# Refining a minibinder against an Apiospora YggU-like protein

The target is a YggU-like protein from Apiospora, or possibly one domain of it. The site is a mostly helical surface with adjoining loops, where a hydrophobic patch lies beside charged side chains.

Target sequence: MATRTPLPALSLVRGKSNAPSSLHIRCHVKPGADKVREGILAVSDAAVELCVAAAPRNGESNKAVVQVLSHALQIPKMHLRIVRGLKSRDKTIELSSRLLQTTDEAKLQDAISAIRKRLKDESDP

Starting minibinder, 65 residues: SIEELRREAKRIFRAYPSLFLHRLLLEEKIREAKSEEEKRKLYEEALVFLREQAKKLKEEEEAAQ

A model of the two together, with the target as the first chain:
């Protein structure tokens, strides 16, 4: 019996023609939380689970998600953008290739591991 | 002092976001360190590289002006 492996929470996307890779972060977003509870709830193999205070409407939840990730990773928001799921609880956020700046697979795997650990350390157990 | 080393590293990382991966990896090593002497060694080793990178990146900024 075949089973499908779900897409990982963090995955690399190769850039066009020799360009450095970017990183996609798959998020499940729970909107409508209290402001003091905004943050990362958990990191699983398939997704980073987030809590945001903003209502699930145009732009507000999206801005909150980017703010949560910017804070967790300690990077300016300009390096993060939503590339999928603008109107969905299941969002994919791109971490700019300018932060990774490599095509070396070993260094890219180190980056994924470090980012995953940082997000997990920021989660509310 | 270790505080001076830490402040210098932090300043470089804030000035040059392209060093993001190096920041994350150093922070992980510091978190896992068992002693203040181990942390000092980690910062000292990292700063050799970071100072070189900061100098290079600053020179690139000045050439672009």

All structures and binding effects described here are computed, and none has been measured.

The starting binder uses its second helix. Its F20 rests against target I75, L95, L99 and I115, its L21 against A111, and its L24 against A114 and I115. Binder R23 hydrogen-bonds to the backbone of target L73 and Q74, while binder E27, E28 and R31 form salt bridges with target R118, K117 and D121, respectively. Throughout, residues numbered 73 or higher are the target's, and the rest are the binder's.

## F20→W + L21→I

The binder with F20→W + L21→I is a weaker predicted hit than the starting design, which stays in place. Both original side chains lie on the hydrophobic patch, and the variant cannot be placed there reliably. The larger tryptophan ring may fit poorly, but the two swaps are not separated.

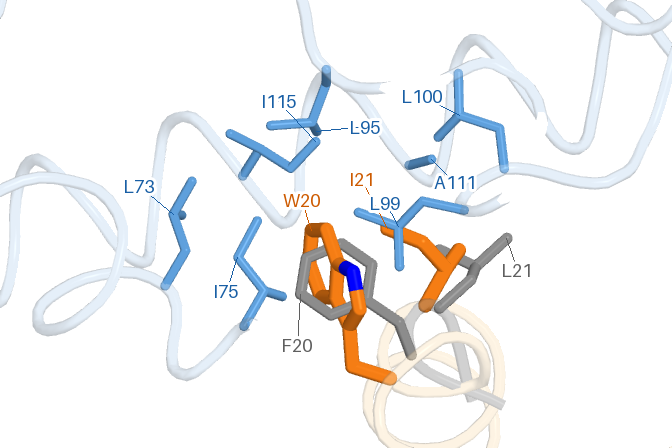
F20→W + L21→I near target I75, L99, A111 and I115, with old side chains gray, new ones orange and target residues blue. Throughout, dashed lines are the polar contacts of just the one model drawn; the discussion ignores those that don't recur across predictions.

## R14→N + L21→I

R14→N + L21→I is a predicted gain for binding. Position 14, on the first helix, has no lasting target contact before or after. I21 keeps leucine's contact with A111 and also reaches the target loop at L100 and T102. Isoleucine's branching near the backbone may suit this spot, though N14 could contribute indirectly. Both swaps carry forward.

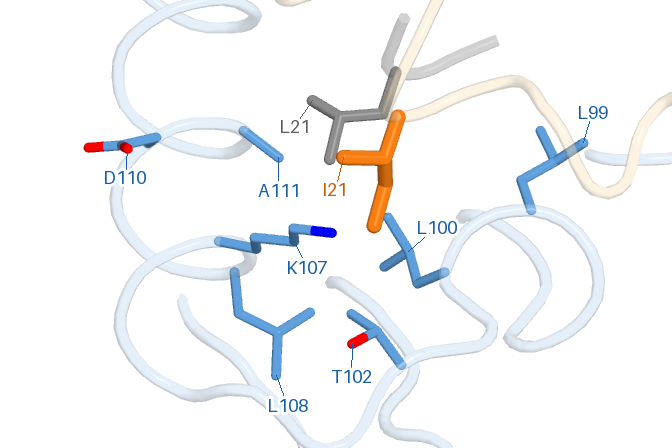
L21→I beside target L100, T102, K107 and A111.

## L24→I

The binder with L24→I should bind more avidly than the best design so far. In that design L24 touches A111 and I115; isoleucine adds A114. Binder I21 and L25 also gain contact with K107, while the E28 salt bridge to K117 disappears. Since the two side chains are isomers, better shape matching is the likely reason. The swap is kept.

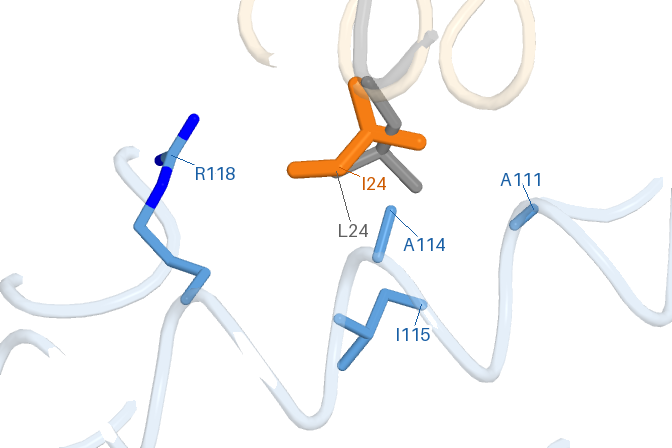
L24→I beside target A111, A114, I115 and R118.

## I21→L + H22→E

I21→L + H22→E gives a weaker predicted hit than the best design so far and is dropped. Leucine retains L100, T102 and K107 but loses A111. E22 forms a salt bridge with K107, which histidine only grazes, and binder E28 regains K117. The added charge pairs apparently do not make up for the altered packing.

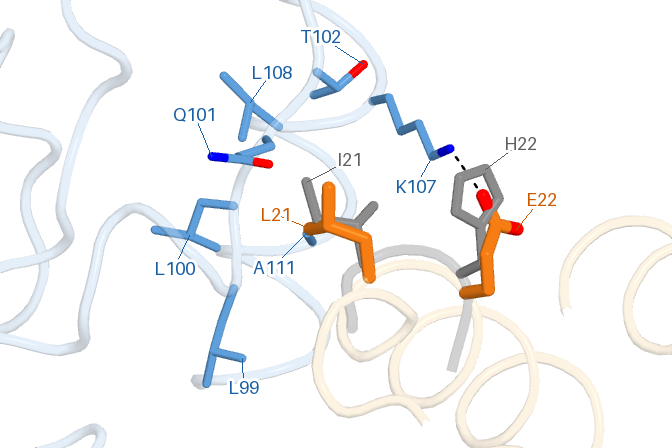
I21→L + H22→E near target L100, T102, K107 and A111.

## F20→H + E32→N

F20→H + E32→N is a large predicted loss for binding, with no dependable bound arrangement. Histidine puts a more polar ring where phenylalanine meets I75, L99 and I115, and asparagine removes the charge that pairs binder E32 with K117. Either could be costly, and neither is kept.

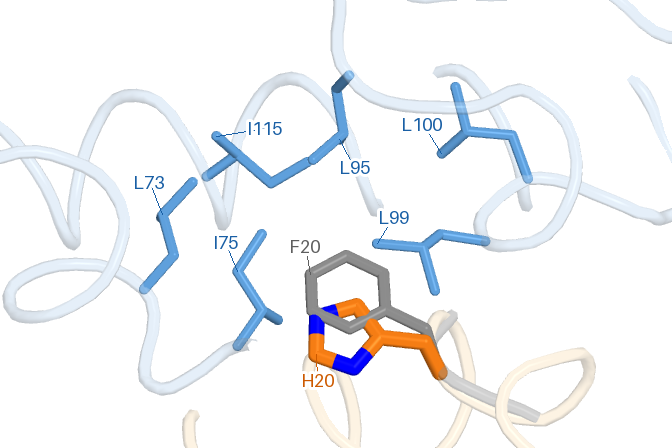
F20→H overlaid on the earlier design's pose, near target I75, L99 and I115.

## P17→I + E28→Y

The binder with P17→I + E28→Y is expected to bind far less avidly than the best design so far and is set aside. P17, in the loop before the second helix, touches target H79, while E28 lies against A114. The variant's placement is uncertain. Losing proline's rigidity could disturb the loop, but that remains an inference.

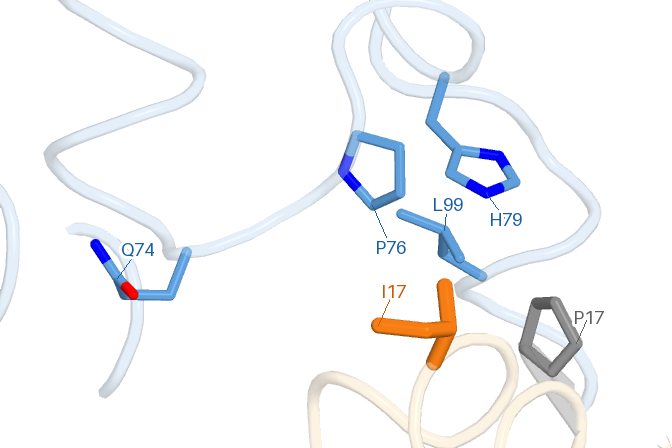
P17→I overlaid on the earlier design's pose, near target Q74, P76, H79 and L99.

## L25→V + E28→Y

With L25→V + E28→Y, the binder is computed to be a comparable hit to the best design so far, which stands. Valine keeps D110 and trades K107 for A111; tyrosine keeps A114 and adds K117. Binder I21 loses K107, and E32 loses its salt bridge. These changes may offset one another. Tyrosine is tolerated here, which casts suspicion on P17→I in the previous variant.

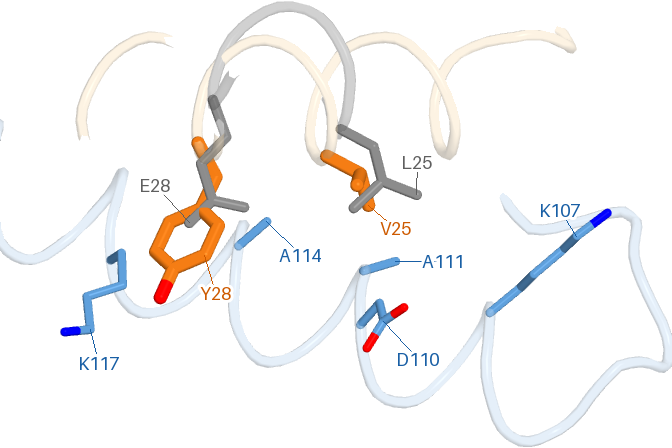
L25→V + E28→Y beside target K107, D110, A111, A114 and K117.

## E27→D

E27→D is predicted to be binding-neutral. Aspartate is one carbon shorter than glutamate yet forms the same salt bridge with R118, plausibly because the long arginine can adjust. Nothing is gained, so E27 stays.

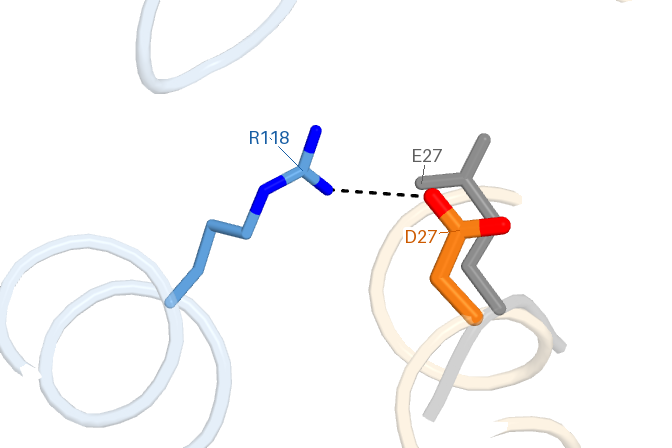
E27→D beside target R118.

## K10→L + E28→R

The binder with K10→L + E28→R is expected to bind more avidly than the best design so far. Neither residue at position 10, on the first helix, holds a target contact. R28 preserves the contact with A114 and adds a salt bridge to D110, although binder E32 loses K117. A positive charge may suit the neighbourhood of D110, but an indirect effect of L10 cannot be excluded. Both swaps carry forward.

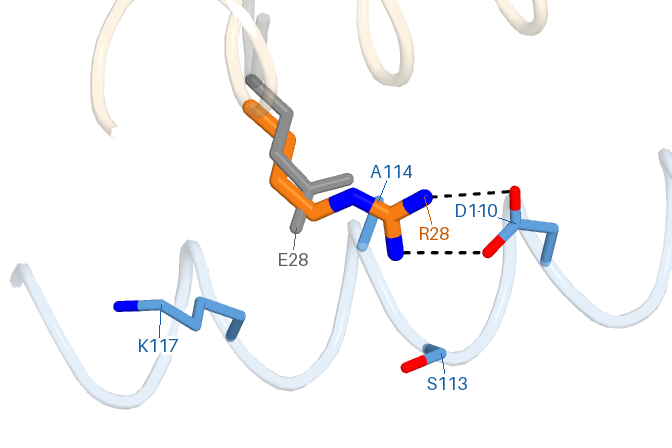
E28→R beside target D110, S113, A114 and K117.

## F20→W + E27→D

F20→W + E27→D yields a far weaker predicted hit than the best design so far and is discarded. No reliable complex emerges. E27 has no persistent target contact by this stage, and shortening it is neutral in the earlier design. The likelier cause is therefore the bulkier ring where F20 meets I75, L99 and I115.

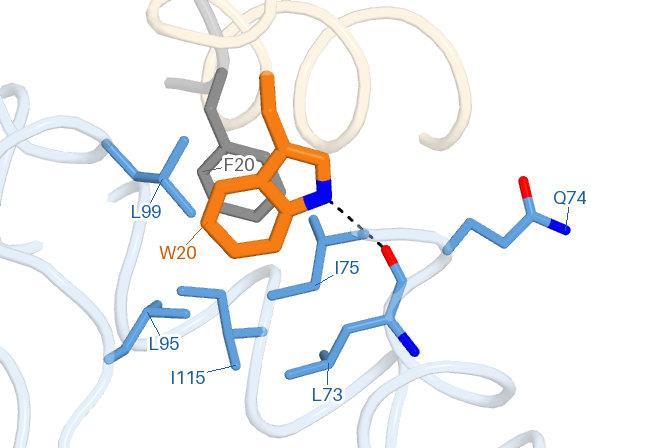
F20→W among target L73, I75, L95, L99 and I115.

## F20→W + H22→D

F20→W + H22→D is a large computed loss for binding and is not kept. Tryptophan retains phenylalanine's partners, adds L73 and L95, and hydrogen-bonds to the L73 backbone. D22 turns a glancing contact with K107 into a salt bridge. However, binder P17 loses H79 and I24 loses A111, suggesting that the new contacts come at the expense of how the helix sits.

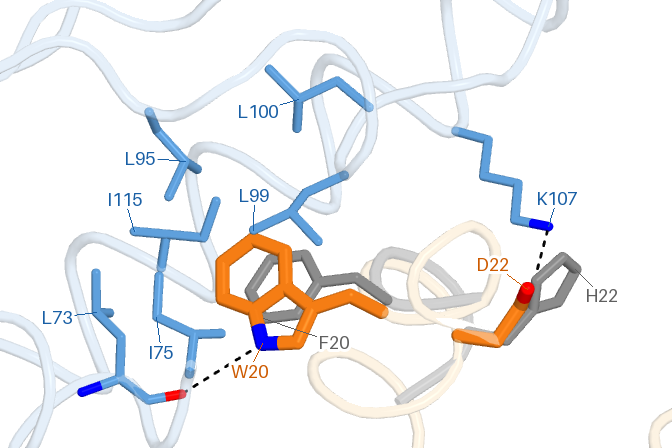
F20→W + H22→D near target L73, I75, L99, K107 and I115.

## F20→W + R28→H

The binder with F20→W + R28→H is predicted to bind far less avidly than the best design so far, which is retained. Tryptophan again adds L73 and L95, while H28 touches A114 and K117 but lacks the D110 salt bridge. Binder P17 loses H79, and I21 exchanges T102 and K107 for I115. Both shifted packing and the lost charge pair may matter.

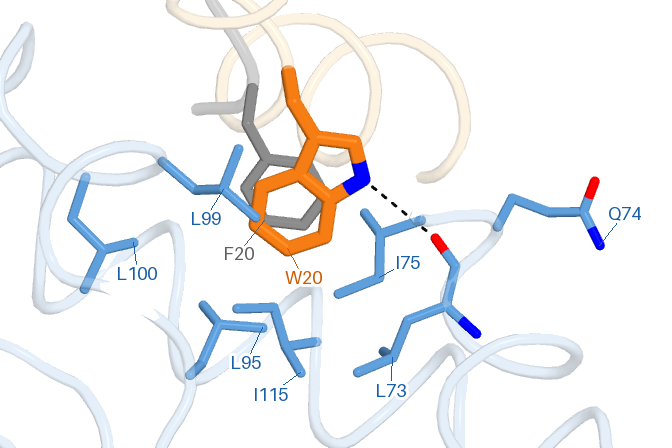
F20→W near target L73, Q74, I75, L95, L99 and I115.

## I21→V + I24→F

With I21→V + I24→F, the binder is a much weaker modelled hit than the best design so far, and both isoleucines stay. The variant has no trustworthy placement. Valine may be too short to span L100, T102, K107 and A111, while phenylalanine may crowd the target helix around A114 and I115.

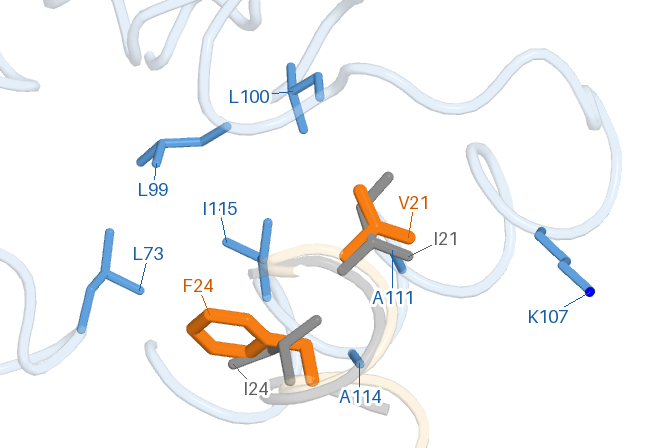
I21→V + I24→F near target L100, K107, A111, A114 and I115.

## R23→Y + R28→H

R23→Y + R28→H is a large predicted loss for binding, so both arginines remain. Tyrosine only brushes L73 and Q74, giving up R23's backbone hydrogen bonds, and histidine again forfeits the D110 salt bridge. Binder I24 loses I115 and R118. New contacts from binder F13 to I75, P76 and L99 apparently cannot compensate.

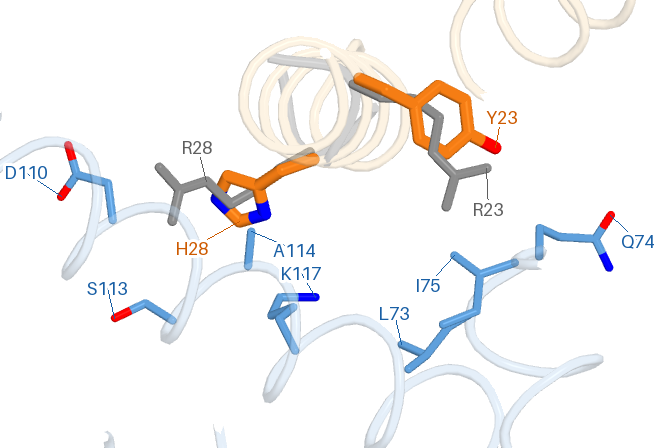
R23→Y + R28→H near target L73, Q74, D110, A114 and K117.

## A15→R + F20→W

The binder with A15→R + F20→W is expected to bind much less avidly than the best design so far and is dropped. A15, on the first helix, has no regular target partner, whereas F20 occupies the hydrophobic patch. The result matches the other W20 variants, but without a reliable complex, contacts cannot explain it.

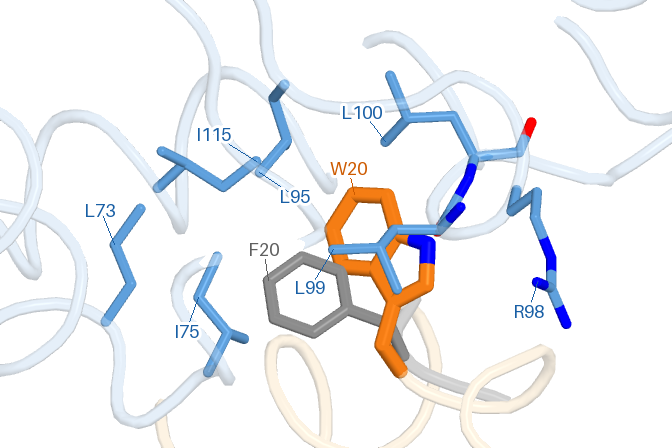
F20→W overlaid on the earlier design's pose, near target I75, L95, R98, L99 and I115.

## F20→W + I24→P

F20→W + I24→P makes a far weaker predicted hit than the best design so far and is rejected. Its bound position is unresolved. Besides enlarging the ring at position 20, it replaces the isoleucine lying on A111, A114, I115 and R118. Proline lacks the backbone hydrogen that a helix uses for bonding, so it may also bend the binding helix.

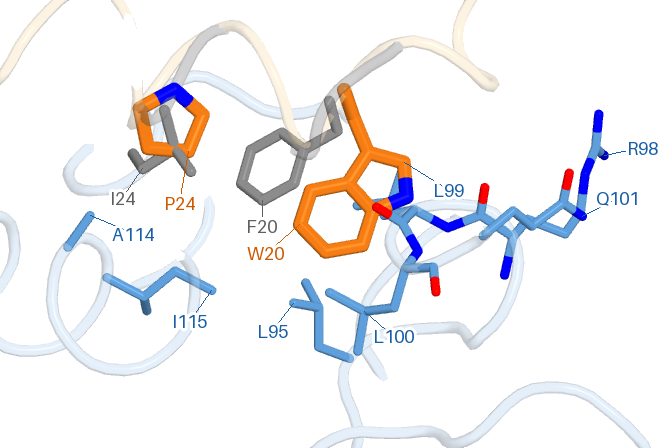
F20→W + I24→P overlaid on the earlier design's pose, near target L95, L99, A114 and I115.

## I24→Y + R31→D

I24→Y + R31→D is a large modelled loss for binding, with no convincing docked arrangement. Tyrosine may be too bulky for isoleucine's place against the target helix. Binder R31 sits near the like charge of R118 but pairs with D121; aspartate could relieve that repulsion only to create another with D121. Neither swap is kept.

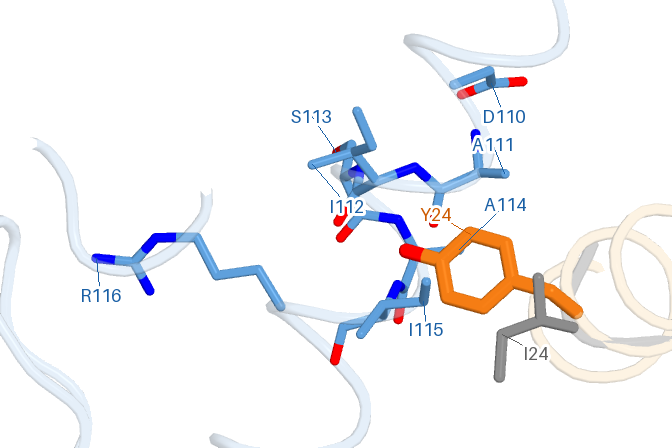
I24→Y overlaid on the earlier design's pose, near target D110, A111, A114 and I115.

## I21→W + R23→H

The binder with I21→W + R23→H is predicted to bind far less avidly than the best design so far and is set aside. Its contacts cannot be assigned with confidence. Tryptophan may overfill I21's space between the target loop and helix, and histidine probably lacks arginine's reach to the L73 and Q74 backbone.

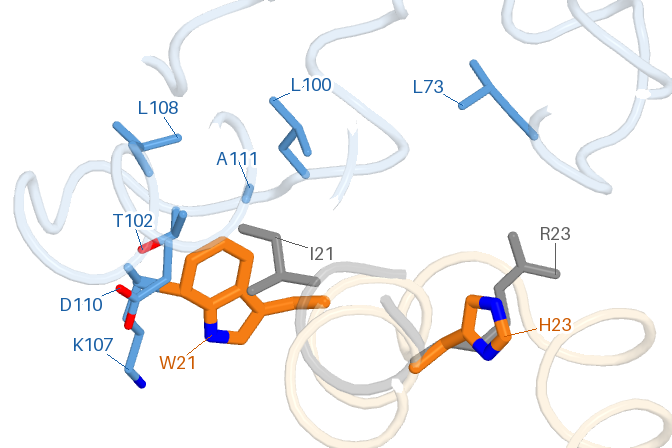
I21→W + R23→H near target L73, L100, T102, K107 and A111.

## I21→L + I24→V

With I21→L + I24→V, the binder is a far weaker computed hit than the best design so far, and neither swap is adopted. Leucine keeps L100 and T102 but exchanges K107 and A111 for L108. Valine keeps A111, A114 and I115 but loses R118. So large an effect from conservative swaps suggests that exact shape matters here, beyond hydrophobicity.

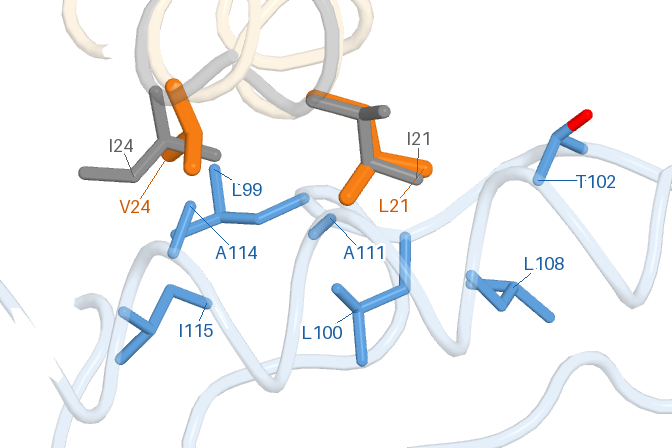
I21→L + I24→V near target L100, T102, L108, A111, A114 and I115.

## K10→L + R14→N + L21→I + L24→I + E28→R

The best design overall combines these five swaps. Its predicted binding is far better than the starting design's, and its interface is modelled with confidence.

Final sequence: SIEELRREALRIFNAYPSLFIHRILLERKIREAKSEEEKRKLYEEALVFLREQAKKLKEEEEAAQ

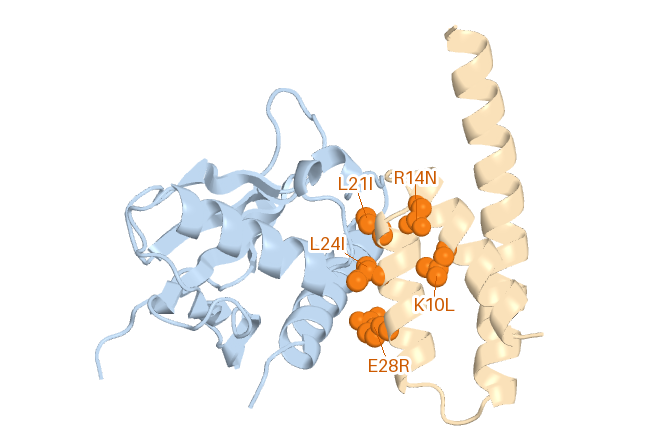
The whole final complex, with the target pale blue, the binder pale orange and side chains that differ from the start as orange spheres.

## What this target wants from a binder

The predictions favor a helix with three closely fitted hydrophobic side chains: phenylalanine at binder position 20 against target I75, L99 and I115; isoleucine at 21 against L100, T102, K107 and A111; and isoleucine at 24 against A111, A114, I115 and R118. Only the benefit of I24 is shown by a single swap, so the other preferences are less certain.

Around this core, the favored binder has P17 against H79, R23 bonding to the L73 and Q74 backbone, L25 against K107 and D110, and R28 and R31 pairing with D110 and D121. There appears to be some latitude at positions 25, 27 and 28.

The predictions argue against tryptophan or histidine at 20, resizing or rebranching either isoleucine, proline within the binding helix, and replacing P17 or R23. Variants with histidine at 28 or aspartate at 31 also fare poorly, as do those with an acid at 22, despite its salt bridge to K107. Extra contacts seem worth having only when the core packing is preserved.